Nanobody variants against a Toprim domain-containing protein

The target is a Toprim domain-containing protein from Desulfitibacter.

Target sequence: MKKILVAVDGSDAAQKAAERALELAKALSAKITVISVAVPAPAPIHWSGTHFYYDELLERQKKQAKDLLESYKSFYEKENIQIEMIAKEGDPAEEICQAANSGDYYMVIMGSKGLTGIKRALIGSVANYVVQSCKSPVLVVK

Starting nanobody, numbered sequentially along the chain: DVQLVESGGGLVQPGGSLRLSCAASESIERIIQLAWYRQGPGEQRELVAVILLSGSTNYADSVKGRFTISRDNAKNMVYLLMSNLRPEDTAVYYCNRYNGVPWGQGTQVTVSS

Predicted complex (target, then binder):
Amino acid sequence: MKKILVAVDGSDAAQKAAERALELAKALSAKITVISVAVPAPAPIHWSGTHFYYDELLERQKKQAKDLLESYKSFYEKENIQIEMIAKEGDPAEEICQAANSGDYYMVIMGSKGLTGIKRALIGSVANYVVQSCKSPVLVVK
Amino acid sequence: DVQLVESGGGLVQPGGSLRLSCAASESIERIIQLAWYRQGPGEQRELVAVILLSGSTNYADSVKGRFTISRDNAKNMVYLLMSNLRPEDTAVYYCNRYNGVPWGQGTQVTVSS
Repeated sequence: MKKILVAVDGSDAAQKAAERALELAKALSAKITVISVAVPAPAPIHWSGTHFYYDELLERQKKQAKDLLESYKSFYEKENIQIEMIAKEGDPAEEICQAANSGDYYMVIMGSKGLTGIKRALIGSVANYVVQSCKSPVLVVK
Repeated sequence: DVQLVESGGGLVQPGGSLRLSCAASESIERIIQLAWYRQGPGEQRELVAVILLSGSTNYADSVKGRFTISRDNAKNMVYLLMSNLRPEDTAVYYCNRYNGVPWGQGTQVTVSS
């Protein structure tokens, strides 16, 4: 069974990527692996109570990432697609490529821009890096 | 493209309540994140509330505890229940997919005595 890796961050571009991946998974009888990469919050700038607030911010980010992945799980399960989920923390471009290169994926699907993408710019930095660095075929959905 | 049409705005006194509606042209059952935004006079458009397909919600600090976003996937509707309204809540309110385009016409909310 073919596997498709879909990289998501909750953006509109990721929504379009997830929809295109659904169409391809149905056509190929493939299963979907959804990867989400949370970028760690920057450390607080002042010292007192710093590690407590930082831990709280990290836990909030983990919960938001988990909630996002659960929404994508519901999206695919309603369509009877076999799904797996990967939650990572770190640099999105590196983590996506590591997951893609360590698995036997038929292709990687992602949006052209993420949450921070410039509206009039071409392709976002994460997508550009993944296209250049991943060994699997990459489909960038605009 | 799904089209989202806002309604339910109006003139309301401070402390009042208002429920905004957003009707989608297509099923929203597959839309991961839906959101309400607002744009006050001379202001940039800002995110007000987000609701995920999972049911999880997030709110701007300025509206926490006063506004409630909800979605009814069966009716293809998104709602924003606004309570304890303040003059600074005066804005055109927009419904969209999170960071989606294009924008609809919006619905005007005016809070004044």

All structures here are computed models of the binder with its target, and the binding outcomes are predicted from them, not measured.

1. The binder's Leu53, in CDR2, rests against target Phe75. What happens on mutating Leu53 to Pro?

Prediction: Binding is weaker than for the parent, the best design so far, and no reliable pose emerges. Proline probably reaches the aromatic ring less well and constrains the loop's backbone.

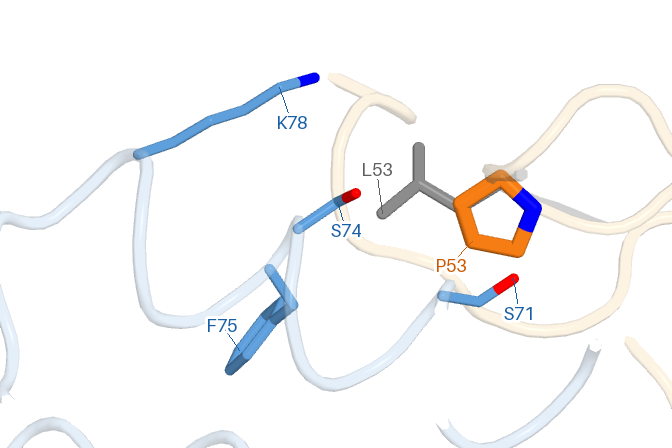
Leu53 to Pro, overlaid on the parent's pose near target Ser71, Ser74, Phe75 and Lys78, with the old side chain gray, the new one orange and target residues blue. Only one of the repeated predictions is pictured each time, with dashes for its possible hydrogen bonds; the text counts only contacts that most of the models share.

2. Arg97, in the binder's CDR3, forms a salt bridge with target Asp12 and lies near the like-charged Lys16. How does Arg97 to Tyr fare?

Prediction: The mutation is expected to diminish binding, and the binder's placement becomes uncertain. Losing the charge pair with Asp12 likely costs more than easing the repulsion from Lys16 gains.

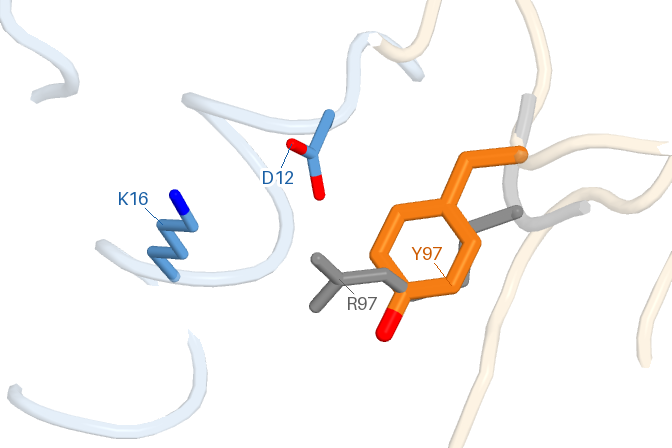
Arg97 to Tyr beside target Asp12 and Lys16.

3. The binder's Ser54, in CDR2, sits against target Ser71 and hydrogen bonds to it through both backbone and side chain. What does Ser54 to Tyr do?

Prediction: Modelled binding is weaker, with no dependable pose. A large ring may not fit where a short hydroxyl side chain meets the target helix.

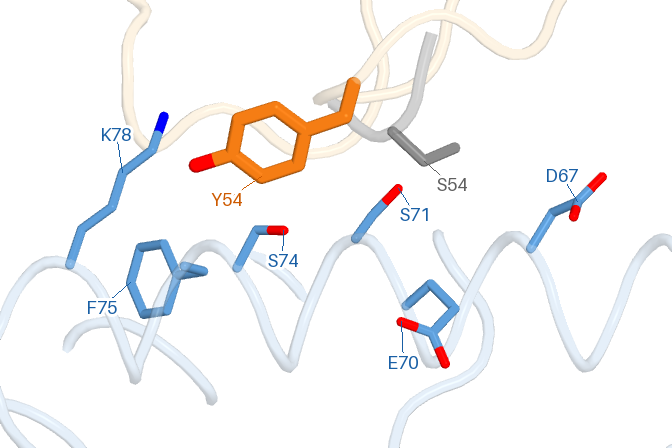
Ser54 to Tyr on the parent's pose, near target Glu70, Ser71 and Ser74.

4. Ser56, also in the binder's CDR2, touches target Asp67 and hydrogen bonds to it. What follows from Ser56 to Leu?

Prediction: Computed binding weakens, and the complex is poorly defined. Leucine puts nonpolar bulk beside a carboxylate, which probably suits the site badly.

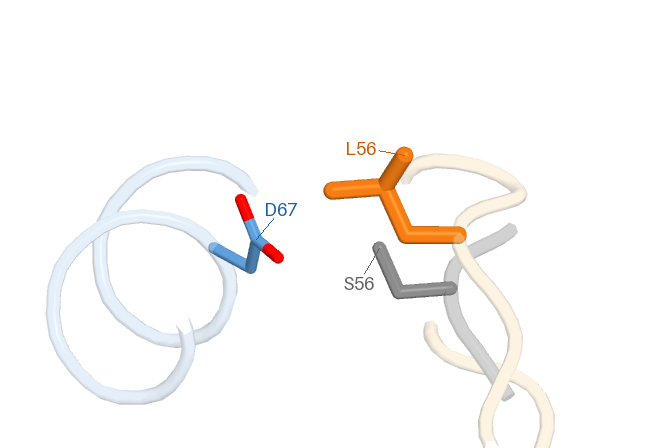
Ser56 to Leu beside target Asp67.

5. In CDR1, the binder's Ile32 packs against target Gln15, Ser71, Tyr72 and Phe75, and its backbone hydrogen bonds to Gln15. What is the effect of Ile32 to Met?

Prediction: It is predicted to diminish binding and leaves the pose in doubt. Methionine is also hydrophobic, so this aromatic patch may prefer isoleucine's compact, branched shape.

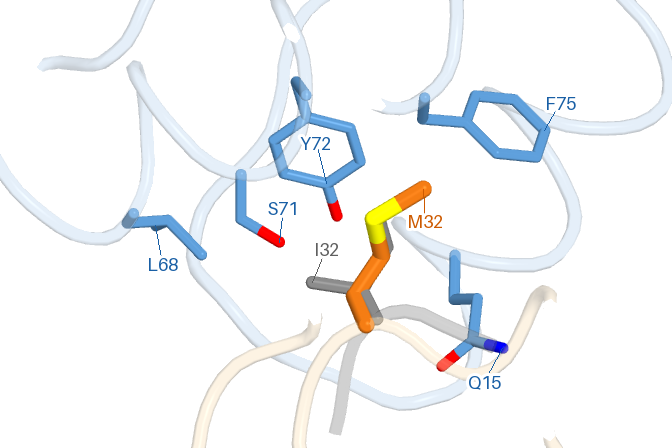
Ile32 to Met among target Gln15, Ser71, Tyr72 and Phe75.

6. The binder's Gln33, in CDR1, lies against target Gly10 and hydrogen bonds to its backbone. How does Gln33 to Arg compare?

Prediction: Predicted binding is stronger, and this variant becomes the parent. Arg33 only grazes target Gly10 and Gln15, while the binder's Tyr98 gains packing against target Ser11 and Asp12. The benefit may therefore come indirectly, through how CDR3 settles.

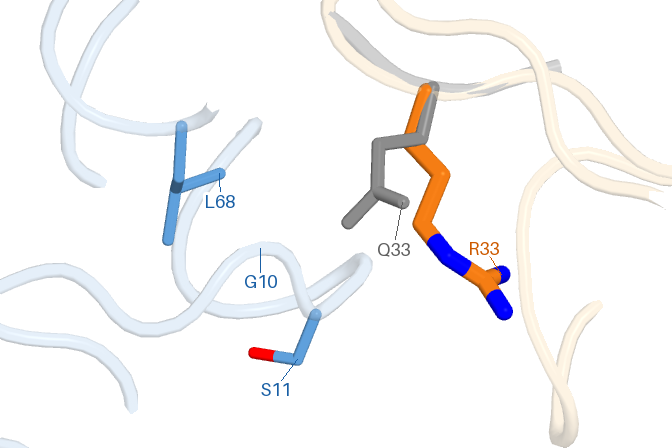
Gln33 to Arg near target Gly10, Ser11 and Leu68.

7. The binder's Ile32 still meets target Gln15, Ser71, Tyr72 and Phe75, while its Ser54 touches target Glu70 and hydrogen bonds to Ser71. What comes of pairing Ile32 to Lys with Ser54 to Thr?

Prediction: Binding is modelled as much weaker, with no trustworthy pose. Placing a charge against the aromatic patch is a plausible cause, though this variant alone cannot separate the mutations.

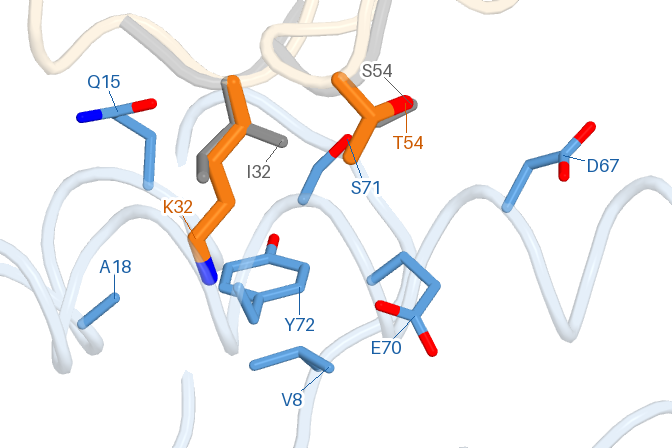
Ile32 to Lys and Ser54 to Thr on the parent's pose, near target Gln15, Glu70, Ser71 and Tyr72.

8. With the binder's Ser54 lying against target Glu70 and Ser71, what does Ser54 to Thr do by itself?

Prediction: It is predicted to boost binding and is carried forward, which points to Lys32 as the previous variant's problem. Thr54 still packs against Ser71 and hydrogen bonds to it. The binder's Asn58 now touches target Gln64, and its framework Asp61 forms a salt bridge with target Arg60, although Ser56 loses its hydrogen bond to target Asp67 and Tyr98 its contact with target Asp12. The added methyl group may reseat CDR2 along the helix.

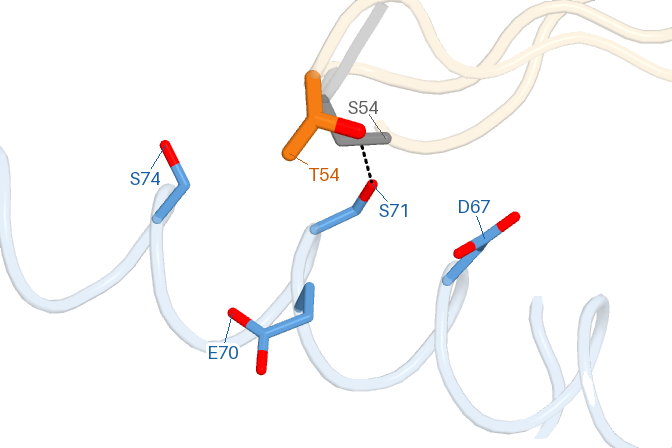
Ser54 to Thr near target Asp67, Glu70, Ser71 and Ser74.

9. The binder's Thr54 packs against target Ser71 and shares a hydrogen bond with it. What about Thr54 to Gly?

Prediction: Expected binding falls sharply, and the pose is unresolved. Glycine removes the hydroxyl and loosens the loop, so smallness alone does not seem to satisfy this position.

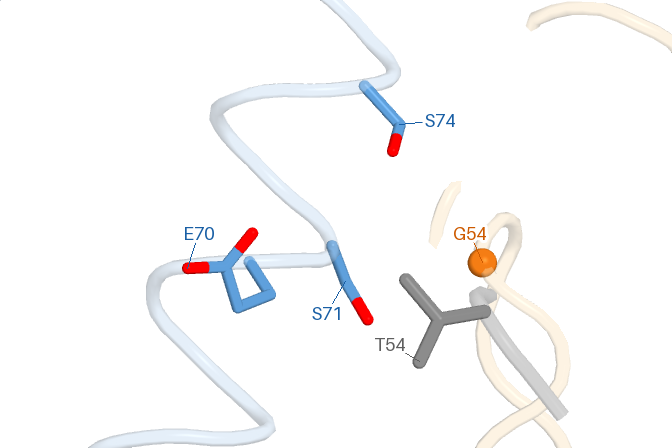
Thr54 to Gly near target Glu70, Ser71 and Ser74.

10. The binder's Ser56 touches target Asp67, whereas its Val101, in CDR3, has no consistent target contact. How do Ser56 to Arg and Val101 to Leu perform together?

Prediction: The pair is predicted to diminish binding greatly, and no clear pose forms. Arginine could pair with Asp67 in principle but may be too large here. The leucine could also be responsible.

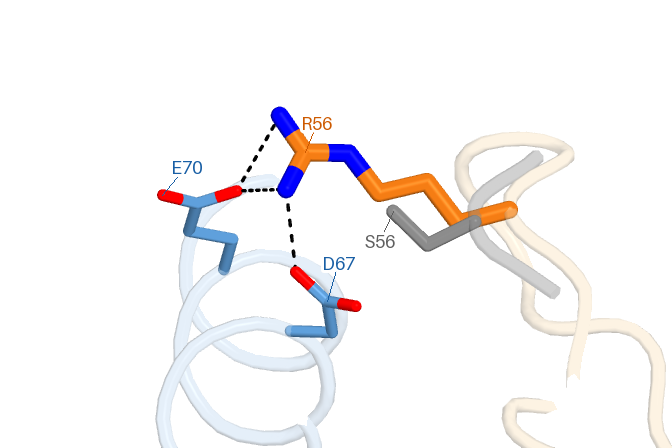
Ser56 to Arg near target Asp67 and Glu70.

11. The binder's Glu29, in CDR1, makes no lasting target contact, and its Ser56 rests on target Asp67. What results from Glu29 to Asp with Ser56 to Ala?

Prediction: Computed binding is stronger, and both mutations join the parent. Asp29 just brushes target Lys78, and Ala56 keeps the packing on Asp67. The binder's Thr54 gains contact with target Glu70, and its Tyr98 hydrogen bonds to the backbone of target Gly114 and Leu115. Neither mutation can be credited alone, but position 56 appears not to need a hydroxyl.

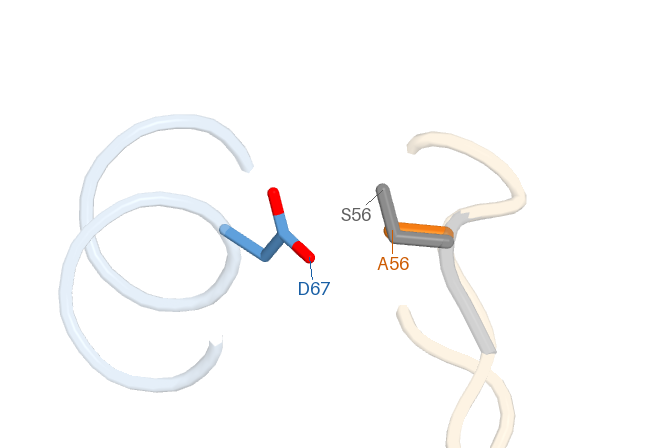
Ser56 to Ala beside target Asp67.

12. The binder's Leu53 packs against target Phe75, with a backbone hydrogen bond to target Ser71. What changes with Leu53 to Met?

Prediction: Predicted binding is weaker. Met53 touches Phe75 and reaches target Lys78, but the hydrogen bond to Ser71 is gone. Leucine's shape probably holds the loop against the helix better.

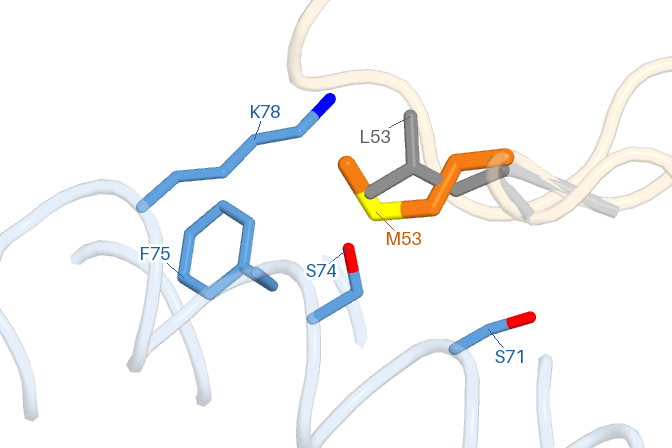
Leu53 to Met near target Ser71, Ser74, Phe75 and Lys78.

13. The binder's Ala56 lies against target Asp67. How does the complex respond to Ala56 to Leu?

Prediction: Modelled binding is far weaker, and the binder shifts. Leu56 touches target Gln64, Asp67 and Leu68, and the binder's Arg33 gains contacts with target Gly10, Asp12 and Gln15. However, the binder's Arg30 loses its hold on target Gln15 and Phe75. Making room for leucine seems to dislodge part of CDR1.

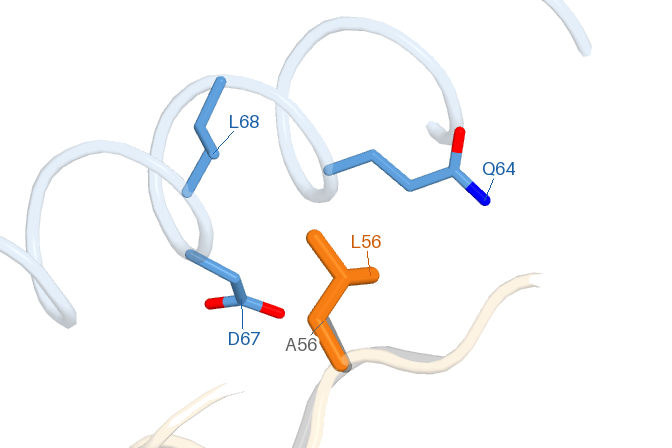
Ala56 to Leu, with the parent overlaid on the new pose, near target Gln64, Asp67 and Leu68.

14. In CDR1, the binder's Arg30 packs on target Phe75, forms a salt bridge with Glu79, sits near the like-charged Lys26 and hydrogen bonds through its backbone to Gln15. What does Arg30 to Pro bring?

Prediction: It is expected to diminish binding substantially. Pro30 keeps the Gln15 and Phe75 contacts but not the salt bridge. The binder's Ile32 and Arg33 gain contacts with target Gln15 and Gly10, respectively, while its Tyr98 lets go of target Gly114 and Leu115. Both the lost charge and a stiffer loop may contribute.

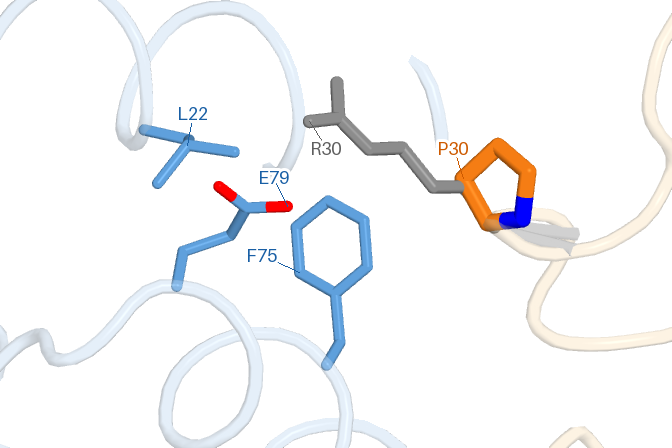
Arg30 to Pro near target Leu22, Phe75 and Glu79.

15. The binder's Thr54 now packs on target Glu70 and Ser71, hydrogen bonding to Ser71 through backbone and side chain. What happens with Thr54 to Ser?

Prediction: Binding is computed to be weaker, although Ser54 makes the same contacts. The binder's Leu53 gains packing on target Ser71, but its Asn58 leaves target Gln64 and its Tyr98 loses hydrogen bonds to target Gly114 and Thr116. This again suggests that threonine's methyl group helps position the binder as a whole.

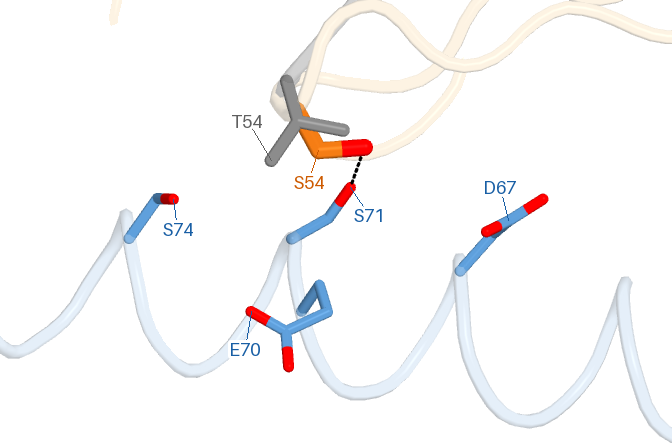
Thr54 to Ser near target Asp67, Glu70, Ser71 and Ser74.

16. Leu52, in the binder's CDR2, packs against target Asp67 and Leu68. How does Leu52 to Arg turn out?

Prediction: Predicted binding is much weaker, without a credible pose. Despite the nearby acid, the site probably favors nonpolar packing on Leu68 over a long, charged side chain.

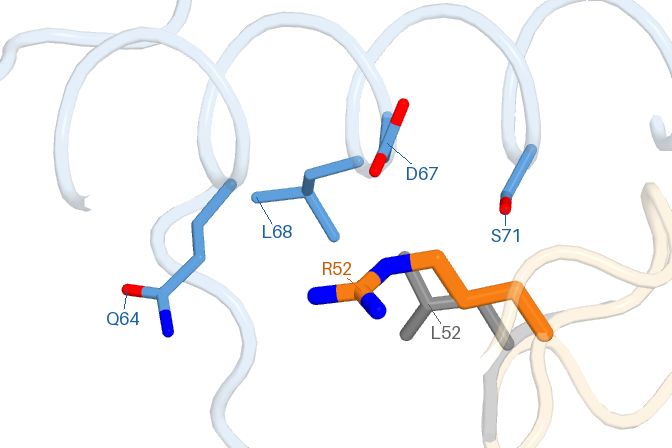
Leu52 to Arg near target Gln64, Asp67, Leu68 and Ser71.

17. The binder's Tyr98, in CDR3, packs on target Ser11 and Leu115 and hydrogen bonds to the backbone of target Gly114, Leu115 and Thr116. What is the effect of Tyr98 to Gly?

Prediction: The mutation is predicted to boost binding and is kept. Gly98 forms a backbone-to-backbone hydrogen bond with target Asp12. The binder's Arg33 now packs on target Gly10 and Leu115, and its Arg97 on target Gln15. Its Arg30 is no longer close to target Lys26, and its Val101 loses contact with Asp12. Removing the ring likely lets CDR3 approach more closely and frees room for Arg33.

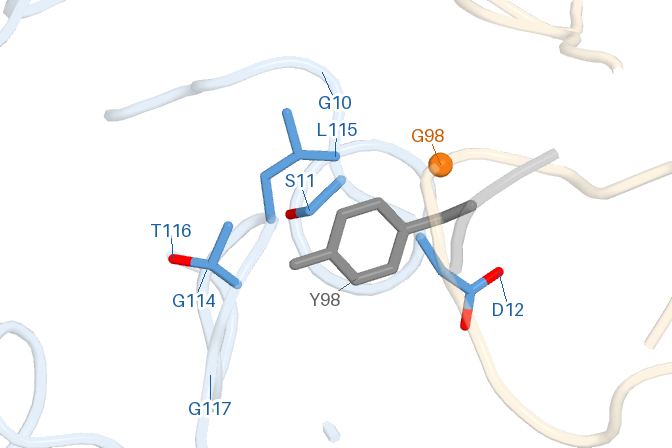
Tyr98 to Gly near target Gly10, Ser11, Asp12 and the Gly114 to Gly117 loop.

18. The binder's Thr54 packs on target Glu70 and hydrogen bonds to Ser71, while its Val101 touches target Lys119. What do Thr54 to Asp and Val101 to Met do together?

Prediction: Modelled binding drops steeply, and the pose is uncertain. Aspartate may be repelled by target Asp67 and Glu70, but the methionine's share is unknown.

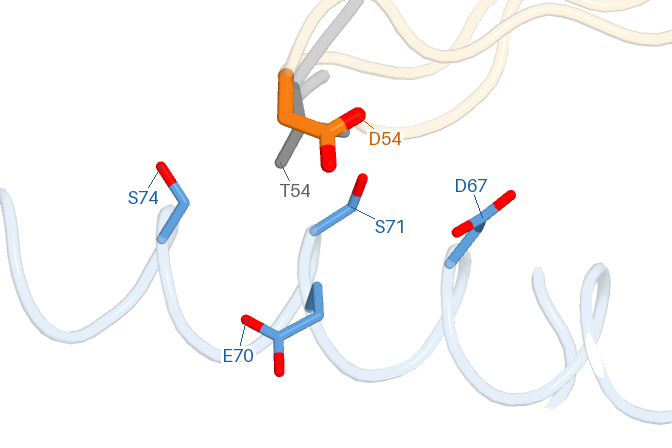
Thr54 to Asp on the parent's pose, near target Asp67, Glu70, Ser71 and Ser74.

The best design is variant 17, which carries Glu29 to Asp, Gln33 to Arg, Ser54 to Thr, Ser56 to Ala and Tyr98 to Gly. Its interface is modelled with confidence, and its predicted binding is far stronger than the starting nanobody's.

Final sequence: DVQLVESGGGLVQPGGSLRLSCAASESIDRIIRLAWYRQGPGEQRELVAVILLTGATNYADSVKGRFTISRDNAKNMVYLLMSNLRPEDTAVYYCNRGNGVPWGQGTQVTVSS

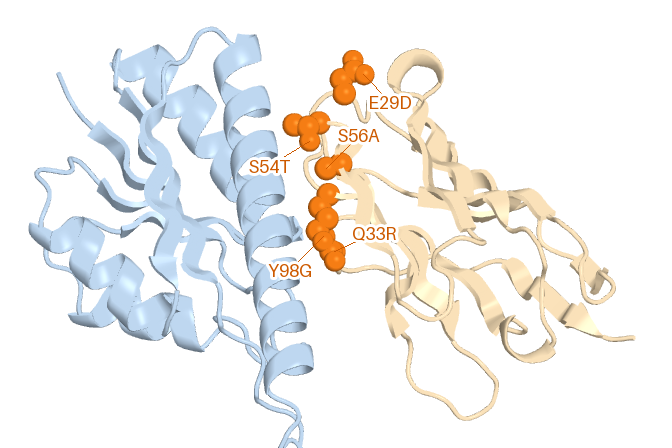
The final complex, with the target pale blue, the binder pale orange and side chains that differ from the start as orange spheres.

What does this target want from a binder? Along the helix from target Arg60 to Glu79, the predictions favor branched hydrophobic side chains: binder Ile32 against Tyr72 and Phe75, Leu52 against Leu68, and Leu53 against Phe75. They prefer threonine at binder position 54, hydrogen bonding to target Ser71, and a small residue at 56 beside target Asp67. Binder Asn58 and Asp61 extend the interface to target Gln64 and Arg60. Binder Arg30 is favored over proline, and its backbone, like that of Ile32, bonds to target Gln15.

Around target Gly10, Asp12 and Leu115, the predictions favor arginine at binder position 33 for packing, arginine at 97 for the salt bridge, and glycine at 98 for close backbone contact. They disfavor positive charge at 32 or 52, methionine at 32 or 53, proline at 30 or 53, bulk at 54 or 56, and glycine at 54. Touching more of the target is no guarantee: leucine at 56 adds contacts of its own yet weakens predicted binding, while removing the well-connected Tyr98 side chain strengthens it.